# Shaping a nanobody against an Aha1-like domain

The target is an Activator of Hsp90 ATPase homologue 1/2-like C-terminal domain-containing protein, and the sequence shown may be just one domain of it.

Target sequence: MSLTLELDYQYATSVEKLWSALTDSSKLAKWVANIHTGQGMENDFKPVVGHRFQFRTQPTEYWDGIIKGEVLIVEEPHRLSYTWESGEKHAVTWTLHDLGNGKVNLHLEQTGISNPQALAGAKYGWSKWCEGLEKLLA

Starting nanobody (VHH): QVQLVETGGGLVQPGGSLKLSCAASGSATKEGTNGWYRQAPGKQRELVATMLNEGITDSEDSVKGRFTISRDNAKNTVYLQMNSLKPEDTAVYYCNAWFIFMFSVFYWGQGTQVTVSS

This is the structural model for those sequences.
């Protein structure tokens, strides 16, 4: 019925720097990118519960290039959750765990995925974006 | 809108082979993910094989080694090669297309019947 994607990434960074990369619209635009063109997506994200936001990129033949969301949880600097919608409505939750030795674990949970093919696509998409996030943090 | 048309189904004896084709409109095969599903009588539709962007493929354990998904982007066509067919492979086979990495927007064909009978 509904599938959940869970991924974990470790970054050599501080919790504060990682939190900023997840919540600052100009930093988000550096790693949340159109996977086909590499261009960062314009956005108006703000880490404020109830704030509605969009990420925008060039449309394709089959997609309007827009991902919409509403911020659900902001527990700075450890937990951020929002809806994530383009066609289907999903929920994304990031959890940051300070590992203590200059490393942070970033846990992604995405819920509401309707089928295994969409799950595989989401895994691929987040993996590409999280490679970009690592470069931003370096 | 994406339109998908499956062909190549039919009646085949156990141990036989069939190759299904799925003709897609536009640029459907090169922009995203394609899959083949099947629905046997009285059962739910189940995933058989999938092809992610960049040609990465996977298949379900029940058909692994026997079924292969492929595509020809110049012809905008996805294929399912089915070998060593068994009666339990009898089903309507559907192809689909998915174009949004982060979300599911699915387009389905009408289906093609495969019947494996001695």

The site combines a helical stretch, from Pro116 to Trp129 of the target, with loops and strand residues around its Ile35, Trp63 and Ser86. Both chains are numbered sequentially, without an antibody numbering scheme.

All structures and binding effects here are computational estimates, which only experiments could confirm. Each mutant is built on, and compared with, the current lead. At first that is the starting nanobody, which has no reliably placed pose, so its residues have no known partners on the target.

## The three CDR loops

The first mutant carries Gly35Leu at the end of CDR1, and its predicted affinity is lower. The pose remains uncertain. A leucine might crowd a spot that had no side chain, but no contacts are available to test this.

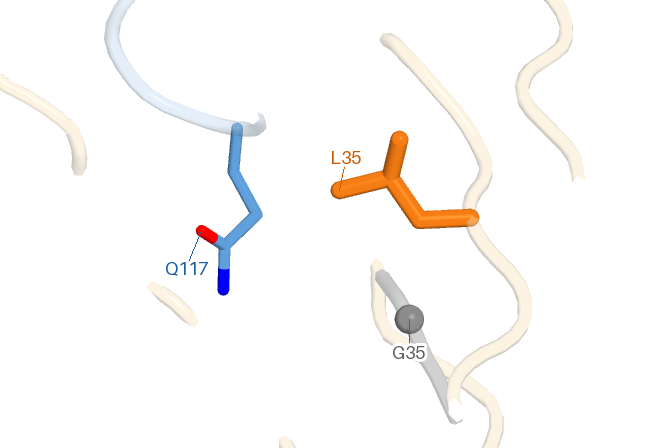
Gly35Leu is shown with target Gln117, with the old side chain gray, the new one orange and target residues blue, as in all close-ups. The close-ups each come from a single predicted structure, whose polar contacts are dashed; the description keeps to bonds found in a majority of the models.

Ser104Thr adds a methyl group in CDR3 while keeping the hydroxyl. The modelled interaction is essentially unchanged and still has no settled geometry, so the serine stays.

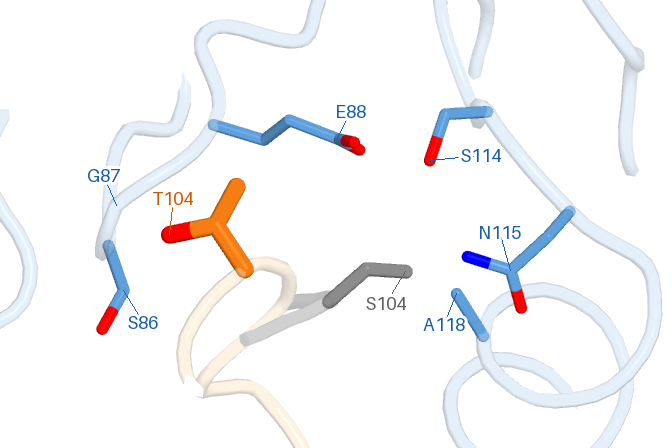
Ser104Thr is shown with target Ser86, Gly87, Glu88 and Asn115.

Thr50Gln lengthens a polar side chain in CDR2, and Phe99Val removes a ring from CDR3. The pair is predicted to diminish binding. With no dependable pose, the cause is unknown.

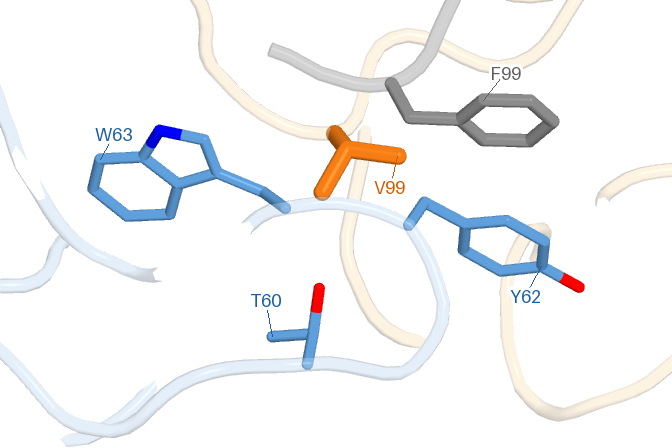
Phe99Val is shown with target Thr60, Tyr62 and Trp63.

The next mutant combines Leu52Arg and Asn53Pro in CDR2 with Phe106Ser in CDR3. It is predicted to bind more weakly and remains unplaced. Two hydrophobic side chains are lost and the backbone is constrained, any of which could matter.

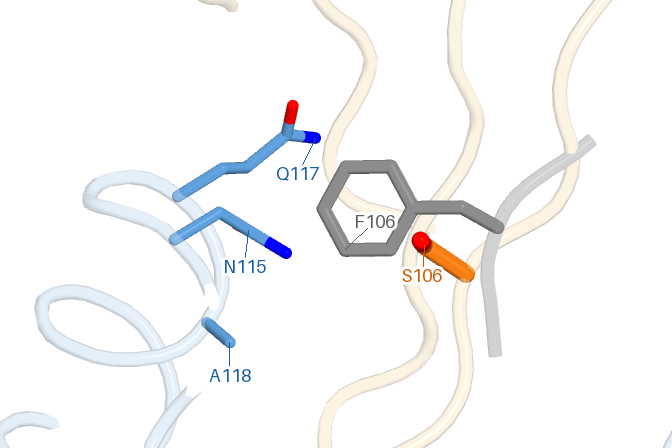
Phe106Ser is shown with target Asn115, Gln117 and Ala118.

Phe106Ser returns alongside Met102Asp in CDR3 and a charge reversal, Glu31Arg, in CDR1. The modelled interaction gets weaker, again without a clear pose. Phe106Ser is common to both mutants but is never tested alone.

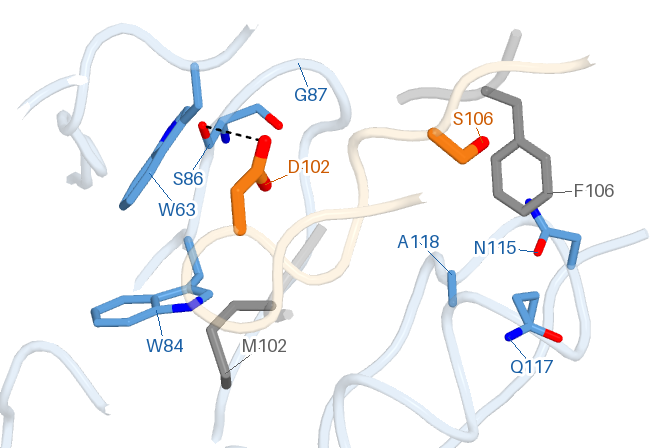
Met102Asp and Phe106Ser are shown with target Trp63, Ser86, Asn115 and Gln117.

Glu31Gly removes the CDR1 acid, while Glu54Asp shortens one in CDR2. Together they are predicted to destabilize the complex, for reasons the uncertain structure cannot reveal.

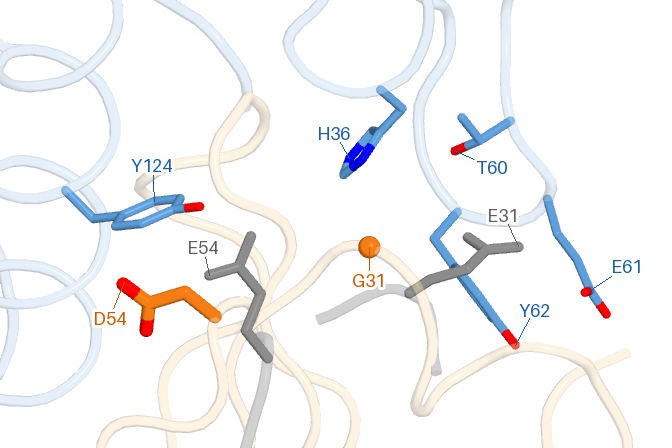
Glu31Gly and Glu54Asp are shown with target His36, Glu61, Tyr62 and Tyr124.

Gly26Ile, Ser27Val and Glu54Ile put branched hydrophobic side chains into CDR1 and CDR2. Predicted affinity is lower, and no defined interface emerges. Added hydrophobic surface is evidently not enough here.

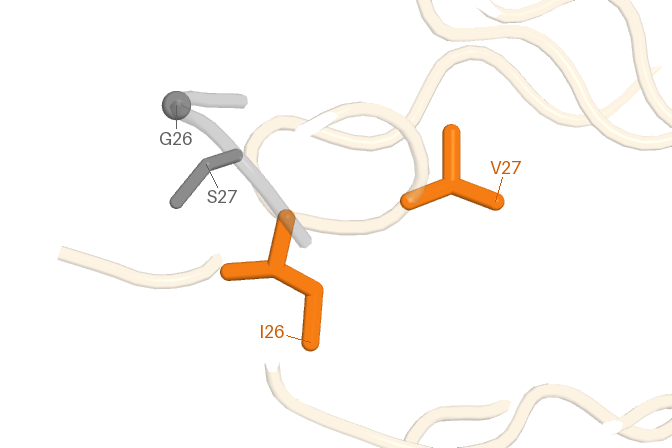
Gly26Ile and Ser27Val are shown with the old binder laid onto the new pose and no target residue near enough to draw.

Glu31Gln alone swaps the acid for a neutral amide of similar size. This is predicted to diminish binding. The charge may help the starting sequence, although the unresolved pose identifies no partner for it.

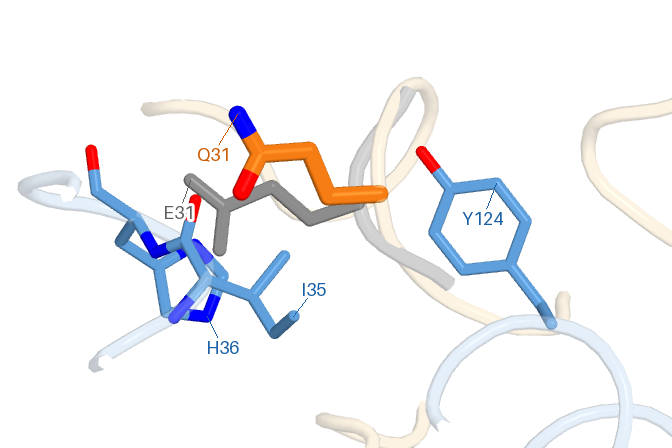
Glu31Gln is shown with target Ile35, His36 and Tyr124, the old binder laid onto the new pose.

Glu31Asn comes with two CDR3 changes, Phe101Arg and Phe103Met, each removing an aromatic ring. The mutant is predicted to bind more weakly, with no trustworthy contacts to explain why. The starting nanobody is still the current lead.

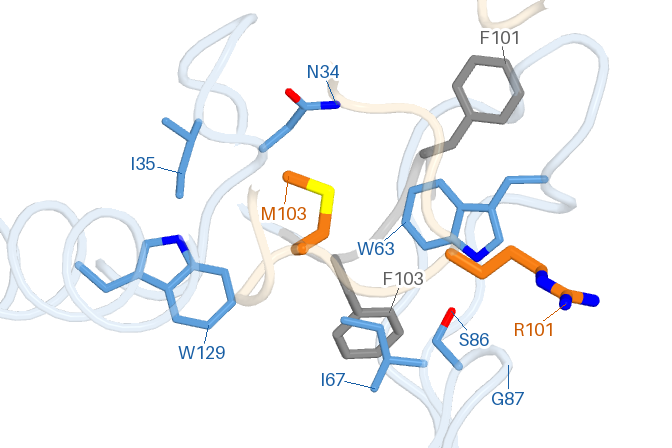
Phe101Arg and Phe103Met are shown with target Ile35, Trp63, Ser86 and Trp129, the old binder laid onto the new pose.

## CDR3 and the surface around target Trp63

Trp98Leu, Phe101Tyr and Met102Asn alter three CDR3 residues with no established contacts. They are predicted to boost binding, and this mutant becomes the current lead.

A defined pose now appears. Leu98 rests against target Gln117 and Ala118, and Asn102 against target Trp63. Tyr101 nestles among the target's Ile35, Trp63 and Trp129, hydrogen bonding to the Ile35 backbone, while its own backbone bonds to target Ser86. Tyrosine plausibly suits this spot because its ring covers hydrophobic surface and its hydroxyl, which phenylalanine lacks, can reach the main chain. The three changes nevertheless share the credit.

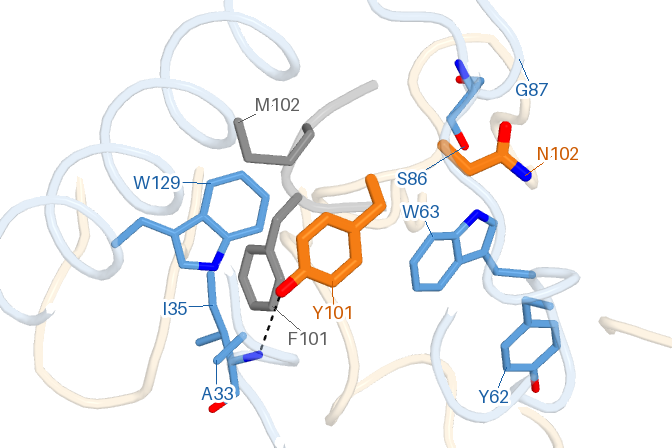
Phe101Tyr and Met102Asn are shown with target Ile35, Trp63, Ser86 and Trp129.

The following mutant carries Gly26Ser, Ile100His and Asn102Ala. In the current lead, Gly26 only grazes target Glu61 and Tyr62, Ile100 lies against target Tyr124, and Asn102 touches target Trp63. The modelled interaction gets weaker, and the changes are dropped. The pose becomes uncertain again, perhaps because a polar histidine replaces isoleucine poorly, or because alanine offers the tryptophan too little surface.

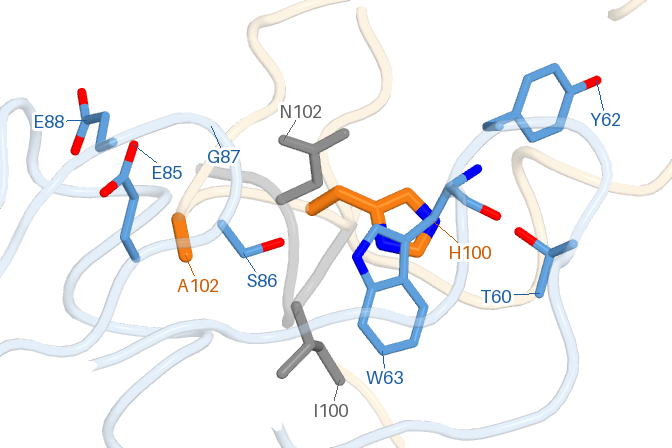
Ile100His and Asn102Ala are shown with target Tyr62, Trp63 and Ser86, the mutant laid onto the earlier design's pose.

## CDR2 and the loop around target Glu88

Next come Leu52Val, Asn53Gly and Phe103Asp. Beforehand, Leu52 contacts target Ala120 and Asn53 hydrogen bonds to target Tyr124. Phe103 lies against the target's Glu88, His90 and Ala122, and forms a backbone-to-backbone hydrogen bond with its Ser86. Predicted affinity is higher, and all three changes are kept.

Val52 now meets target Tyr124, which Gly53 only brushes. Asp103 hydrogen bonds to target His90 and the Glu88 backbone. These polar bonds may outweigh the cost of placing an acid near that glutamate's negative charge. The contacts explain the gain only partly, since others disappear, including binder Ser104's bond to the target Gly87 backbone.

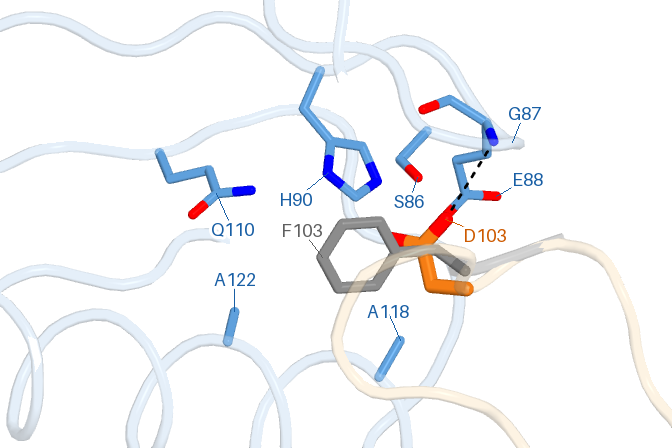
Phe103Asp is shown with target Ser86, Gly87, Glu88 and His90.

## CDR1, CDR3 and target Tyr62

Gly32Phe places a ring at a CDR1 position with no lasting target contact. It is predicted to stabilize the complex and joins the current lead.

Phe32 settles against target Tyr62, and this aromatic pairing is the likely source of the gain. Nearby, binder Glu31 gains a hydrogen bond to that tyrosine and Val105 touches it, while Val2 and Tyr107 lose contact. The backbone of binder Gln1 also bonds to target Glu61. Even an isolated change can rearrange its neighbours.

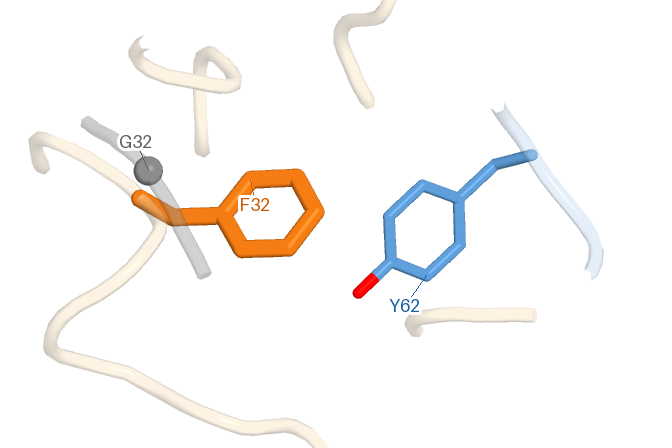
Gly32Phe is shown with target Tyr62.

Glu31Gly is now paired with Phe99Pro. Glu31 touches target His36 and hydrogen bonds to target Tyr62, while Phe99 lies against the target's Tyr62 and Trp63. The mutant is predicted to bind far more tightly and becomes the current lead.

The new residues make little contact: Gly31 skims target His36 and Pro99 skims target Tyr62. Elsewhere, binder Ile100 reaches target Ile35, and binder Val2 and Thr33 regain target Tyr62 and Gln117, respectively, although Asp103 loses its bond to target His90. Loop shape is a plausible explanation, with proline restraining CDR3 and glycine letting CDR1 adjust. Glu31Gly belonged to a less favorable mutant earlier, so its value may depend on its companions.

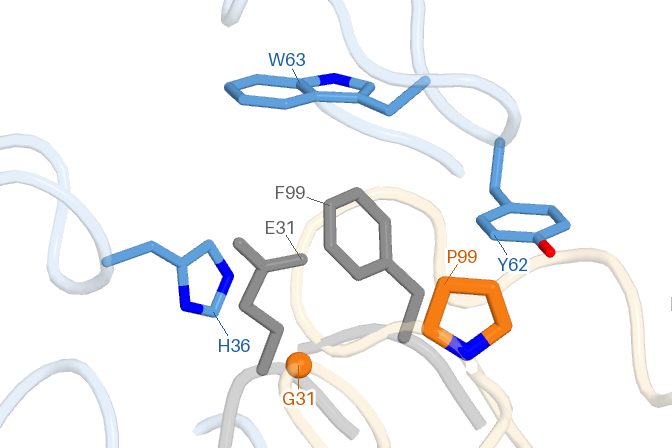
Glu31Gly and Phe99Pro are shown with target His36, Tyr62 and Trp63.

## The helix at target Gln117

Thr33Ser and Leu98Lys both face the target helix. Thr33 touches target Gln117 and hydrogen bonds to it through backbone and side chain, while Leu98 contacts target Gln117 and Ala118. Predicted affinity is much lower, and neither change is kept.

Ser33 and Lys98 retain those contacts, so the direct partners do not explain the drop. However, binder Ile100 leaves target Tyr124, and Tyr101 loses target His36 and a bond to the target Ala33 backbone. Burying a lysine charge, or removing threonine's methyl group, may disturb how CDR3 sits.

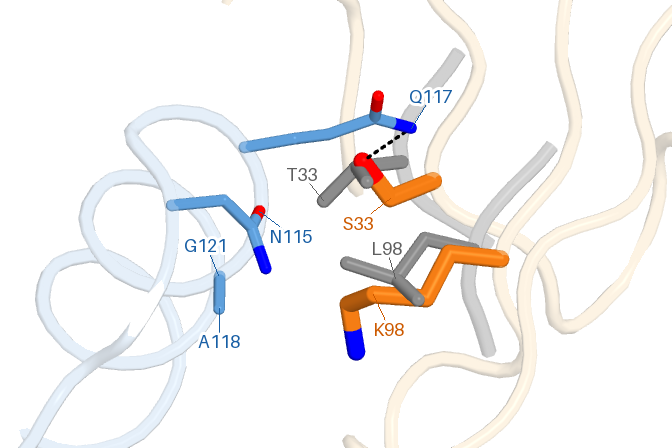
Thr33Ser and Leu98Lys are shown with target Asn115, Gln117, Ala118 and Gly121.

Another mutant combines Ala28Ser, Thr33Val and Ser104Lys. Ala28 has no persistent partner, Thr33 engages target Gln117 as before, and Ser104 touches target Gly87 and Glu88. The modelled interaction gets stronger, and these changes are kept.

Val33 gives up the side-chain hydrogen bond but keeps the backbone one, and contacts both Gln117 and Ala120 of the target. Taken with the serine mutant, this suggests that branched bulk matters more here than a hydroxyl, though neither change is isolated. Ser28 stays clear of the target, and Lys104 touches its Gly87 with no salt bridge seen. Binder Tyr37 gains contact with target Gln117, and the backbone bond to target Ser86 passes from Tyr101 to Asn102.

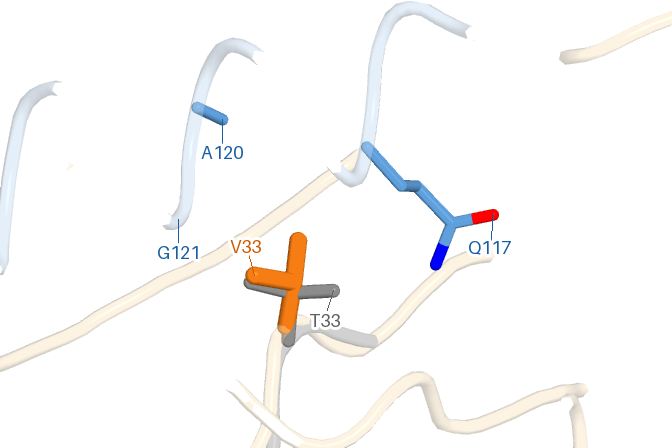
Thr33Val is shown with target Gln117, Ala120 and Gly121.

## The whole interface

This last mutant is the best design overall. It has a confidently modelled interface and is predicted to bind far more tightly than the starting nanobody.

Final sequence: QVQLVETGGGLVQPGGSLKLSCAASGSSTKGFVNGWYRQAPGKQRELVATMVGEGITDSEDSVKGRFTISRDNAKNTVYLQMNSLKPEDTAVYYCNALPIYNDKVFYWGQGTQVTVSS

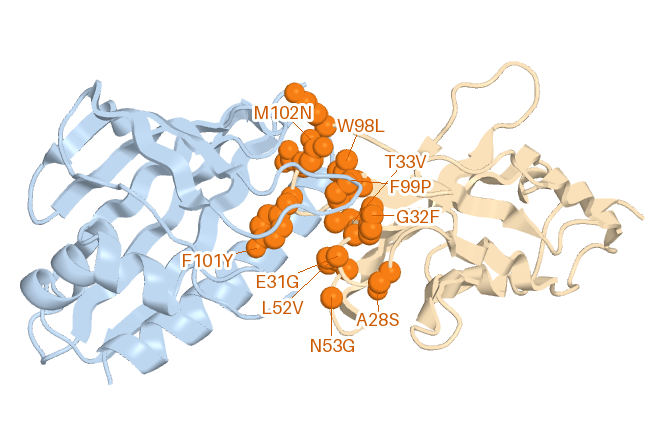
The final complex is shown with the target pale blue, the binder pale orange and side chains that differ from the start as orange spheres.

The predictions favor a CDR3 anchored by Tyr101, which lies among the target's Ile35, His36, Met41, Trp63, Ile67 and Trp129 and bonds to the backbone of its Ala33 and Ile35. Around that anchor they favor proline at 99, hydrophobic Ile100, and the short polar Asn102 and Asp103, which bond to the target backbone at Tyr62 and Glu88, respectively.

Target Tyr62 favors an aromatic partner at binder position 32, with glycine accepted beside it at 31. Along the target helix, the preferred side chains are compact and hydrophobic: Val33 and Leu98 at Gln117, and Val52 and Ile56 at Tyr124. Hydrogen bonds complete this face, from binder Tyr37 and Asn96 to target Gln117 and from binder Glu54 to target Tyr124.

The predictions discourage lysine at 98 with serine at 33, histidine at 100 with alanine at 102, and, more tentatively, losing the ring at 101 or 106. Because those changes come in groups, each is a caution about a combination more than a rule for one position.